Antibody Fv variants against a glutaredoxin domain-containing protein

The target was a glutaredoxin domain-containing protein from Heyndrickxia oleronia, possibly represented here by a single domain. The site comprised the region around its Cys-Pro-His-Cys motif and neighbouring loops and helices.

Target sequence: MKITVYSSDTCPHCVSLKKWLKNNQIDYIEKNVKKAKFAEELQNKGIKVIPYMTIEDENTKEVDSFVGFNPKILAERLL

Starting Fv: VH: QVQLVQSGAEVKKPGSSVKVSCKASGYTFTDYVIHWVRQAPGQGLEWMGWIIIYDGTTQYNEKFKGRVTITADKSTSTAYMELSSLRSEDTAVYYCARDNGYIDYWGQGTTVTVSS VL: DIQMTQSPSSLSASVGDRVTITCKASQNVGSFLAWYQQKPGKAPKSLISSADSLFSGVPSRFSGSGSGTDFTLTISSLQPEDFATYFCQQVIFEPLTFGQGTKVEIK

Folding the sequences together gives this model.
């Protein structure tokens, strides 16, 4: 399972998501949108809100995506 | 019917502190973020910081770090901003604002006047 | 700090005019920009999120566009209630900075 989070350091919902993932010992790759490359990746996907999280099944290559921070939905999916 | 109701106007002397309250109603207080933003007379808006209500995590504008403290009381659904070591340039209207991805609702503002 | 520079600082317009206000960020902020309207003596009102998304209840004559460093707020047909000061804000770099404001006045 490959988890990627698009975030910034001053976005409070991003802070909450990253803290929740860390507290539940879930590894993820951070793409900080202060870097233009990652902001462009979101623009190309049509995503205008952070945090934006993807979960890729490495076997099937299926990707789930999540916008914002909803700990109840995340717990059901990841715990 | 989201409402943010702030405490009344304050007149303060230089060197003192002020604590502004922001009582939230019409939504689940702990699910949201509160920002504090100020506006000096005839001037633009200046971000002071935010608090994540549910765990108390804060971030402050470095300009105010050391003088500003943002807190919340979950039992009364009230956020607070305290600014210490007041100077005349701290004379402003202070706003609280709710964040759900972006700021969507604002308090009515609290006028703080710092004069000797 | 990211500077947000609005143009013009003020303008005079008549009811029915098309009004365009620009906001320029000193660095790439993606689409992470908000617009606010403030009438004299009142709290700001949230107008646009994500550069181009209207908040509920905002009239359709308001629109936003742009990404990266250059952003525009447009009022397609100015109404009497639109005389206000408008602010942009970037929301990804600390501190969260506002533009200096654009005052729209009746001609």
């Amino acid at each position: 399972m490959k988890i990627t989070v698009y975030s910034s350091d001053t976005c409070p919902h991003c802070v909450s998501l990253k803290k929740w993932l860390k507290n539940n010992q879930i590894d993820y790759i951070e793409k900080n949108v202060k870097k233009a490359k990652f902001a462009e990746e979101l623009q190309n996907k049509g995503i205008k809100v952070i945090p934006y999280m993807t979960i890729e099944d490495e076997n099937t290559k299926e990707v789930d995506s999540f916008v914002g921070f909803n700990p109840k939905i995340l717990a059901e999916r990841l715990l | 019917q989201v409402q943010l109701v702030q405490s009344g106007a304050e007149v303060k002397k230089p060197g003192s502190s002020v604590k502004v309250s922001c009582k939230a109603s019409g939504y689940t207080f702990t699910d949201y973020v509160i920002h504090w933003v100020r506006q000096a007379p005839g001037q633009g808006l200046e971000w002071m910081g935010w608090i994540i209500i549910y765990d108390g995590t804060t971030q402050y504008n470095e300009k105010f770090k050391g003088r500003v403290t943002i807190t919340a009381d979950k039992s009364t659904s009230t956020a607070y901003m305290e600014l210490s070591s007041l100077r005349s340039e701290d004379t402003a209207v202070y706003y609280c604002a709710r964040d759900n991805g972006y700021i969507d609702y604002w308090g009515q503002g609290t006028t703080v006047t710092v004069s000797s | 700090d990211i500077q947000m520079t609005q143009s013009p600082s003020s303008l005079s317009a008549s009811v029915g005019d098309r009004v365009t206000i620009t906001c320029k960020a000193s660095q790439n902020v993606g689409s992470f920009l908000a617009w606010y309207q403030q009438k004299p003596g009142k709290a700001p009102k949230s107008l646009i999120s994500s550069a181009d998304s209207l908040f509920s209840g905002v009239p359709s004559r308001f629109s936003g566009s742009g990404s990266g460093t250059d952003f525009t707020l447009t009022i397609s047909s100015l109404q009497p209630e639109d005389f206000a000061t408008y602010f942009c804000q970037q929301v990804i770099f600390e501190p969260l900075t506002f533009g200096q404001g654009t005052k729209v006045e009746i001609k």

All structures and outcomes were computed by structure prediction, and none was verified experimentally. Residues were numbered sequentially along each chain, not by an antibody scheme.

In the starting model, the heavy chain met target Asp9, Thr10, Pro12, His13, Val15 and Lys19. The light chain met target Ser8, Thr10, Val33, Lys34 and the loop from Lys48 to Ile50. Each round edited the incumbent, the best design up to that point, and was compared with it.

Round 1. Heavy-chain Gly101Phe raised predicted affinity and became the incumbent. In CDR-H3, the glycine had offered only a backbone hydrogen bond to target His13. Phenylalanine kept that bond and laid its ring against target His13, Val49 and Gly68, probably covering surface that glycine had left unused.

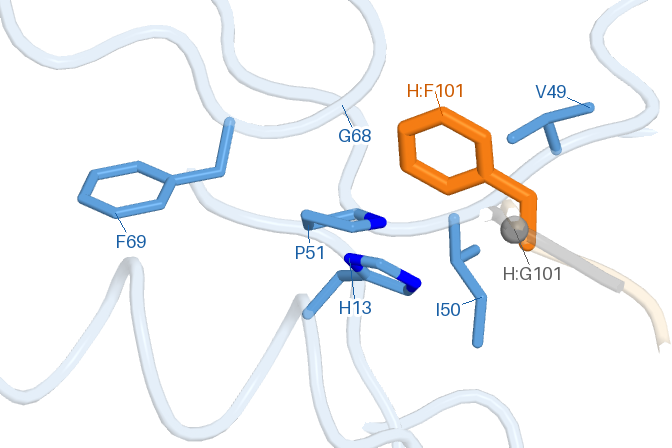
Heavy-chain Gly101Phe near target His13, Val49 and Gly68, with the old residue in gray, the new one in orange and target residues in blue. Each close-up shows one of several predicted models, with close polar atoms joined by dashes; the discussion ignores those that don't recur across predictions.

Round 2. Heavy-chain Tyr102Gln/light-chain Glu94Leu gave a poorer predicted binder and was discarded. The CDR-H3 tyrosine had grazed target Lys48, whereas glutamine made no lasting contact. In CDR-L3, leucine rested on target Thr10, which glutamate had hardly reached. Light-chain Ile92 gained a backbone hydrogen bond to Thr10, but heavy-chain Trp50 lost its hold on target Thr10 and Val15, perhaps the costlier change.

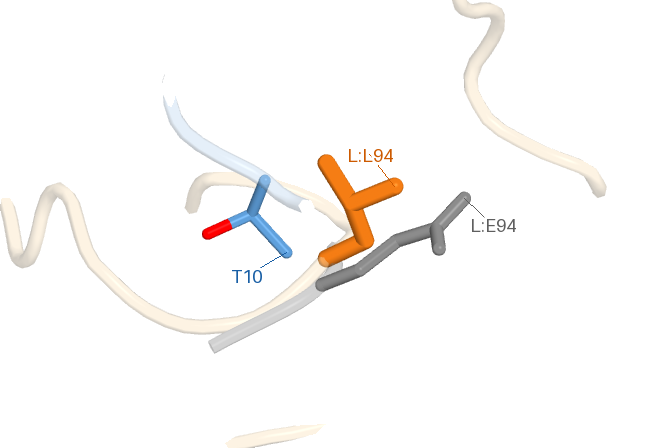
Light-chain Glu94Leu beside target Thr10.

Round 3. With heavy-chain Val33Gln/light-chain Glu94Leu, predicted affinity fell sharply, and the incumbent stayed. The variant could not be placed reliably on the target, so its contacts were unknown. The CDR-H1 valine had sat against target Pro12, a nonpolar ring that would poorly suit a polar amide. Since the leucine had allowed docking in round 2, glutamine was the likelier cause, although it was not tested alone.

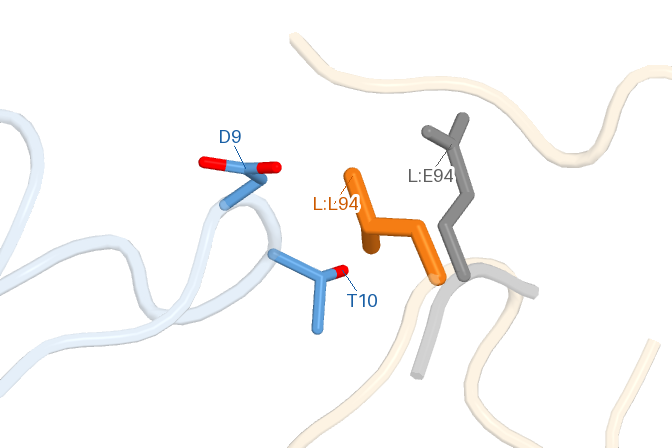
Light-chain Glu94Leu near target Asp9 and Thr10, with the variant superimposed on the earlier design's pose.

Round 4. Heavy-chain Phe101His/light-chain Phe32Tyr left predicted affinity about unchanged and was not adopted. Histidine preserved the contacts of the ring it replaced. In CDR-L1, tyrosine kept target Val33 and Ile50 but gave up Leu42 and Val49. Around target Thr10, light-chain Ile92 gained a hydrogen bond while heavy-chain Trp50 and Gln59 lost contacts. Both positions appeared to tolerate these alternative rings, at least together.

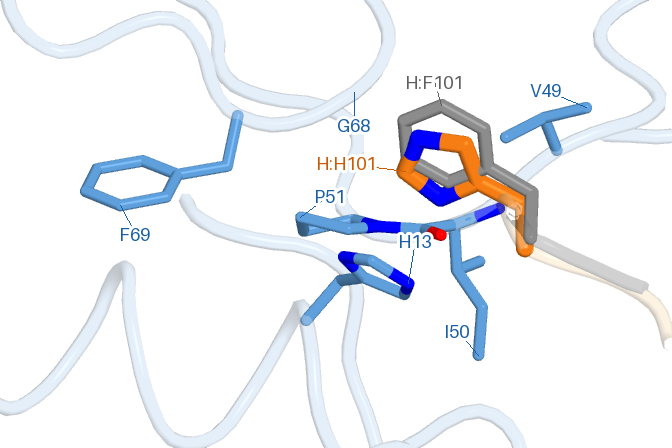
Heavy-chain Phe101His near target His13, Val49 and Gly68.

Round 5. Light-chain Phe32Leu/Ser50Ile was a much poorer predicted binder and was dropped. Leucine retained target Val49 and Ile50 but no longer reached Val33 or Leu42. In CDR-L2, isoleucine lay against target Lys48 and Val49 but could not reproduce serine's hydrogen bond to the Lys48 backbone. Light-chain Ile92 also left target Ser8. Either the reduced hydrophobic coverage or the missing bond could have contributed.

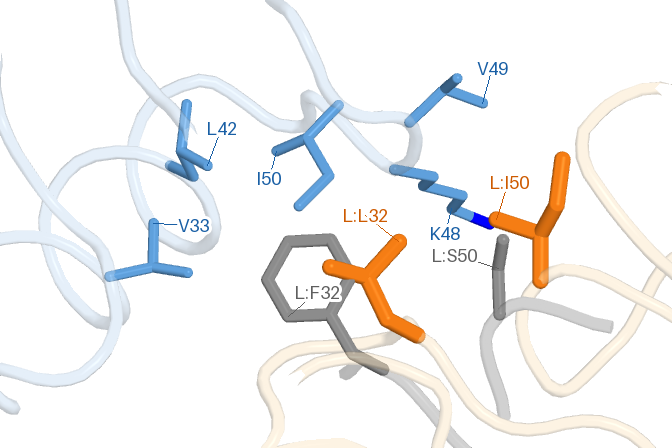
Light-chain Phe32Leu/Ser50Ile with target Val33, Leu42, Lys48, Val49 and Ile50.

Round 6. Light-chain Ser50Asp lowered predicted affinity steeply, leaving the incumbent in place. Aspartate still touched target Lys48, but it lost the hydrogen bond to that residue's backbone and formed no salt bridge. Light-chain Ile92 again left target Ser8. A carboxylate cannot ordinarily donate a hydrogen bond, and holding an unpaired charge against this loop was probably costly.

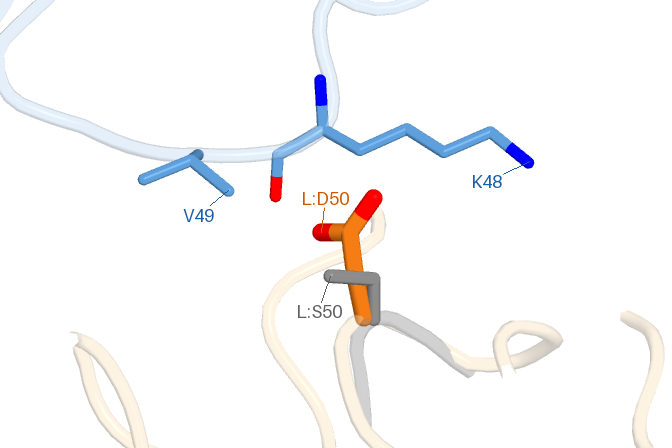
Light-chain Ser50Asp beside target Lys48 and Val49.

Round 7. Predicted affinity fell with light-chain Phe32Arg, which was not kept. Of the target residues covered by phenylalanine (Val33, Leu42, Val49 and Ile50), arginine retained only Ile50. Contacts also shifted around target Ser8, Thr10 and Lys34, with both gains and losses. A flexible, charged chain seemed a poor substitute for a flat ring on this hydrophobic patch.

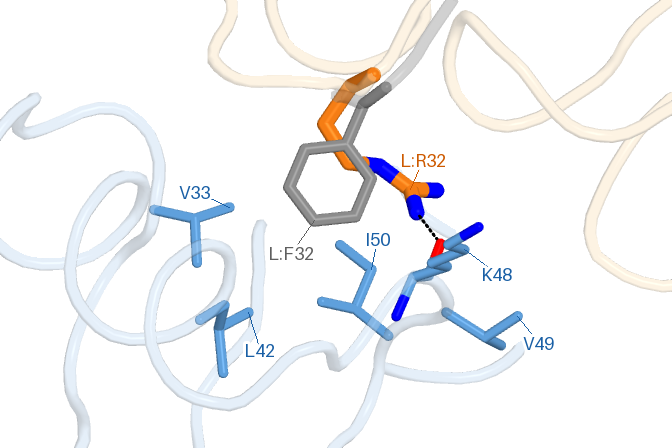
Light-chain Phe32Arg with target Val33, Leu42, Val49 and Ile50.

Round 8. Heavy-chain Phe101Trp/light-chain Ile92Phe made a far poorer predicted binder and was set aside. Tryptophan covered the same target residues as phenylalanine but lost the backbone hydrogen bond to His13. The new CDR-L3 ring kept target Val33 and lost Ser8. Although light-chain Glu94 settled onto target Thr10, heavy-chain Trp50 lost packing and heavy-chain Gln59 lost its bond to the target Asp9 backbone. The added bulk of either edit may have displaced the interface.

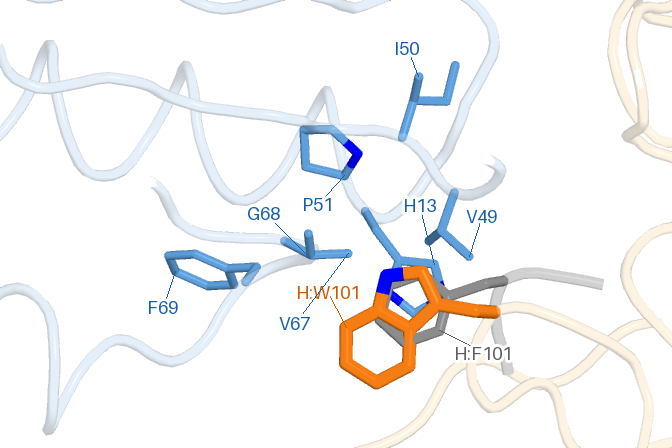
Heavy-chain Phe101Trp near target His13, Val49, Gly68 and Phe69.

Round 9. Heavy-chain Phe101Tyr/light-chain Ser50Phe was a better predicted binder and became the incumbent. Tyrosine preserved the earlier contacts and added a hydrogen bond to the backbone of target Phe69. The light-chain phenylalanine traded serine's hydrogen bond for packing against target Ile47 and Lys48. Light-chain Ser31 and Ser53 gained hydrogen bonds to target Gln43 and Lys48, respectively. This round alone could not apportion the gain between the edits.

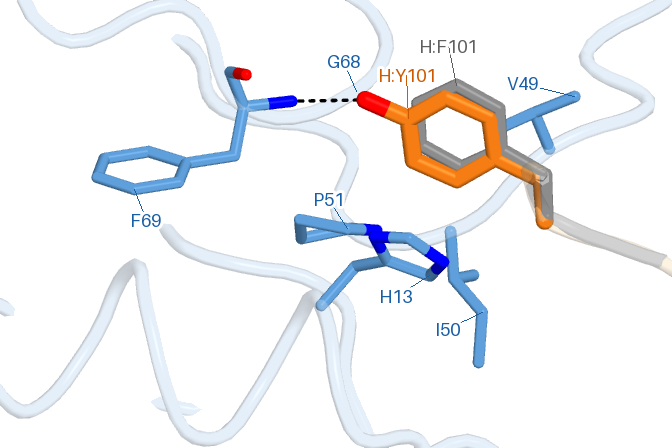
Heavy-chain Phe101Tyr near target His13, Val49, Gly68 and Phe69.

Round 10. Light-chain Ser53Glu/Phe93Ser reduced predicted affinity and was not carried forward. In CDR-L2, glutamate replaced a hydrogen bond to target Lys48 with a salt bridge and packing. In CDR-L3, phenylalanine had rested on target Lys34, which serine only brushed. Salt bridges at a protein surface often contribute little, and this one may not have offset the loss of the ring.

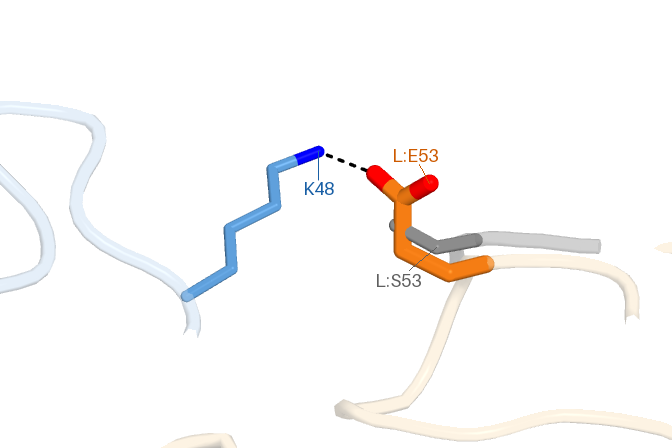
Light-chain Ser53Glu beside target Lys48.

Round 11. Predicted affinity rose with light-chain Phe50Ser/Glu94Lys, and the variant took over as incumbent. The restored serine gave up target Ile47 but recovered the hydrogen bond to the Lys48 backbone. Lysine packed against target Thr10, which glutamate had only skimmed. Light-chain Phe32 regained target Leu42 and Val49, while light-chain Ser31 lost its bond to target Gln43. Better seating of the light chain was a plausible explanation, but neither edit was isolated.

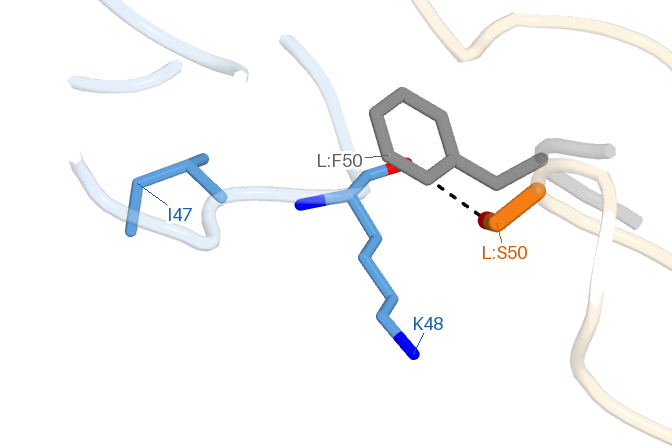
Light-chain Phe50Ser beside target Ile47 and Lys48.

Round 12. Light-chain Phe32Asp/Ser53Asp caused a large fall in predicted affinity and was discarded. Asp32 abandoned target Leu42, Val49 and Ile50, keeping only a marginal contact with Lys48. Asp53 formed a salt bridge to that lysine, which serine had scarcely touched. Light-chain Ser67 and Ile92 lost target Gln43 and Ser8, respectively. In line with round 7, uncovering the hydrophobic patch probably outweighed the new charge pair.

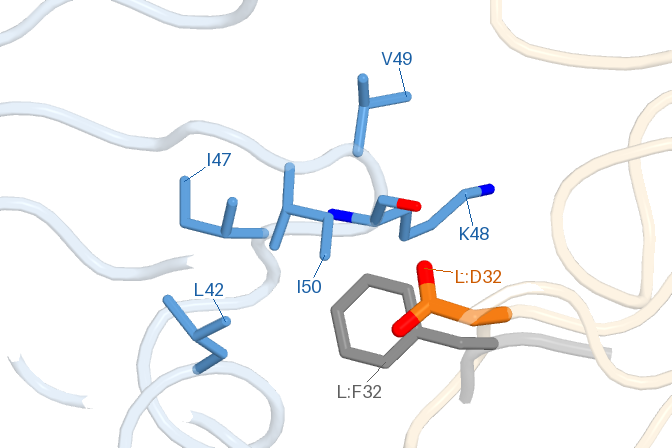
Light-chain Phe32Asp with target Leu42, Lys48, Val49 and Ile50.

Round 13. Heavy-chain Tyr101Phe yielded a much poorer predicted binder, so tyrosine was retained. The ring packing and the backbone hydrogen bond to target His13 persisted, but the bond to the target Phe69 backbone disappeared. Because this edit removed only a hydroxyl, it isolated that group's value and suggested that tyrosine had contributed to the gain in round 9.

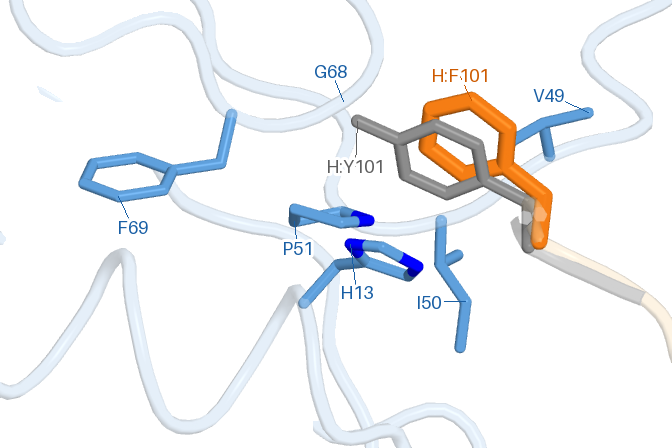
Heavy-chain Tyr101Phe near target His13, Val49, Gly68 and Phe69.

Round 14. Heavy-chain Val33Ile/Tyr102Phe made little difference to predicted affinity, and the incumbent stood. Isoleucine kept target Pro12 and also reached His13, while phenylalanine, like tyrosine, remained at the fringe of target Lys48. The hydrogen bond from light-chain framework Ser67 to target Gln43 was lost. These conservative edits appeared to be tolerated without net benefit.

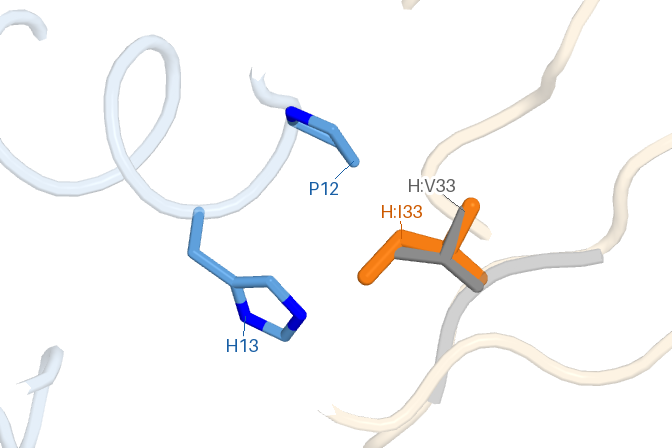
Heavy-chain Val33Ile beside target Pro12 and His13.

Round 15. Predicted affinity declined with heavy-chain Trp50Tyr/light-chain Phe93Asn, which was not adopted. In CDR-H2, tyrosine kept the packing on target Thr10 and Pro12 and the hydrogen bond to the Thr10 backbone, but fell short of Val15. Asparagine largely lost phenylalanine's contact with target Lys34. Light-chain Ile92 and Lys94 gained backbone hydrogen bonds, while heavy-chain Gln59 lost its bond to target Thr10. Reduced aromatic coverage at either position may have explained the decline.

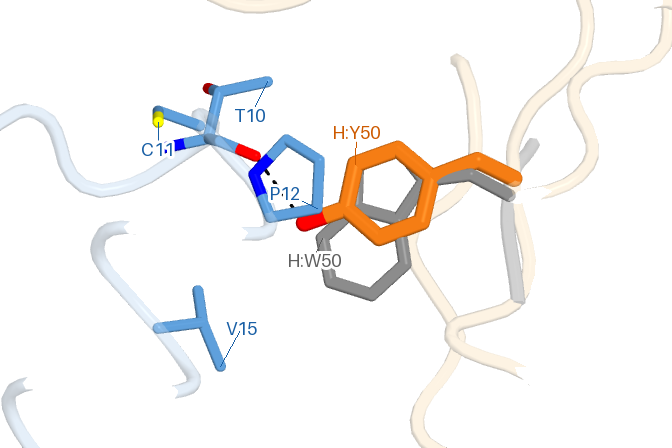
Heavy-chain Trp50Tyr with target Thr10, Cys11, Pro12 and Val15.

The best design overall was the incumbent from round 11, which differed from the start by heavy-chain Gly101Tyr/light-chain Glu94Lys. It was a far better predicted binder than the starting Fv, and its interface was modelled with confidence.

Final Fv: VH: QVQLVQSGAEVKKPGSSVKVSCKASGYTFTDYVIHWVRQAPGQGLEWMGWIIIYDGTTQYNEKFKGRVTITADKSTSTAYMELSSLRSEDTAVYYCARDNYYIDYWGQGTTVTVSS VL: DIQMTQSPSSLSASVGDRVTITCKASQNVGSFLAWYQQKPGKAPKSLISSADSLFSGVPSRFSGSGSGTDFTLTISSLQPEDFATYFCQQVIFKPLTFGQGTKVEIK

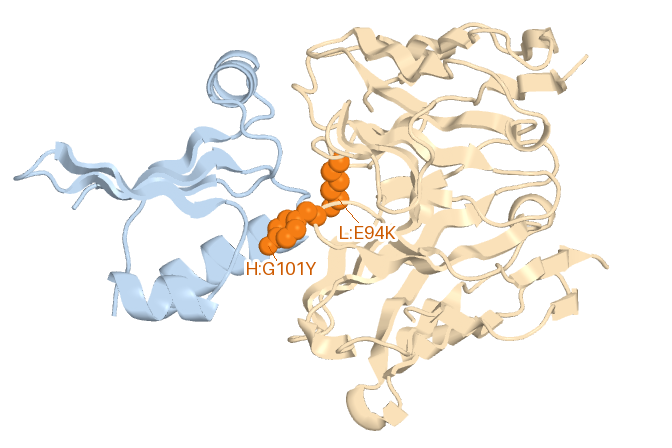
The final complex, with the target in pale blue, the Fv in pale orange and side chains that differ from the start as orange spheres.

The predictions favored tyrosine at heavy-chain 101, with its ring on target His13, Val49 and Gly68 and its hydroxyl bonded to the Phe69 backbone. They also favored an aromatic ring at light-chain 32 over target Leu42, Val49 and Ile50, and a small hydrogen-bond donor, serine, at light-chain 50 beside the target Lys48 backbone.

Paired edits gave less direct support for valine or isoleucine at heavy-chain 33 against target Pro12, and for heavy-chain Trp50 across target Thr10, Pro12 and Val15. The same held for light-chain Ile92, Phe93 and Lys94 against target Ser8, Lys34 and Thr10, respectively. The salt bridges from heavy-chain Asp55 to target Lys19 and from light-chain Asp52 to target Lys48 were present in both starting and final models but were never probed.

The predictions disfavored charge at light-chain 32, aspartate at light-chain 50 and removal of the heavy-chain Tyr101 hydroxyl. Variants with glutamine at heavy-chain 33, extra bulk at heavy-chain 101 and light-chain 92 together, or a small polar residue at light-chain 93 were also poorer predicted binders. An additional salt bridge to target Lys48 did not rescue variants that gave up aromatic packing.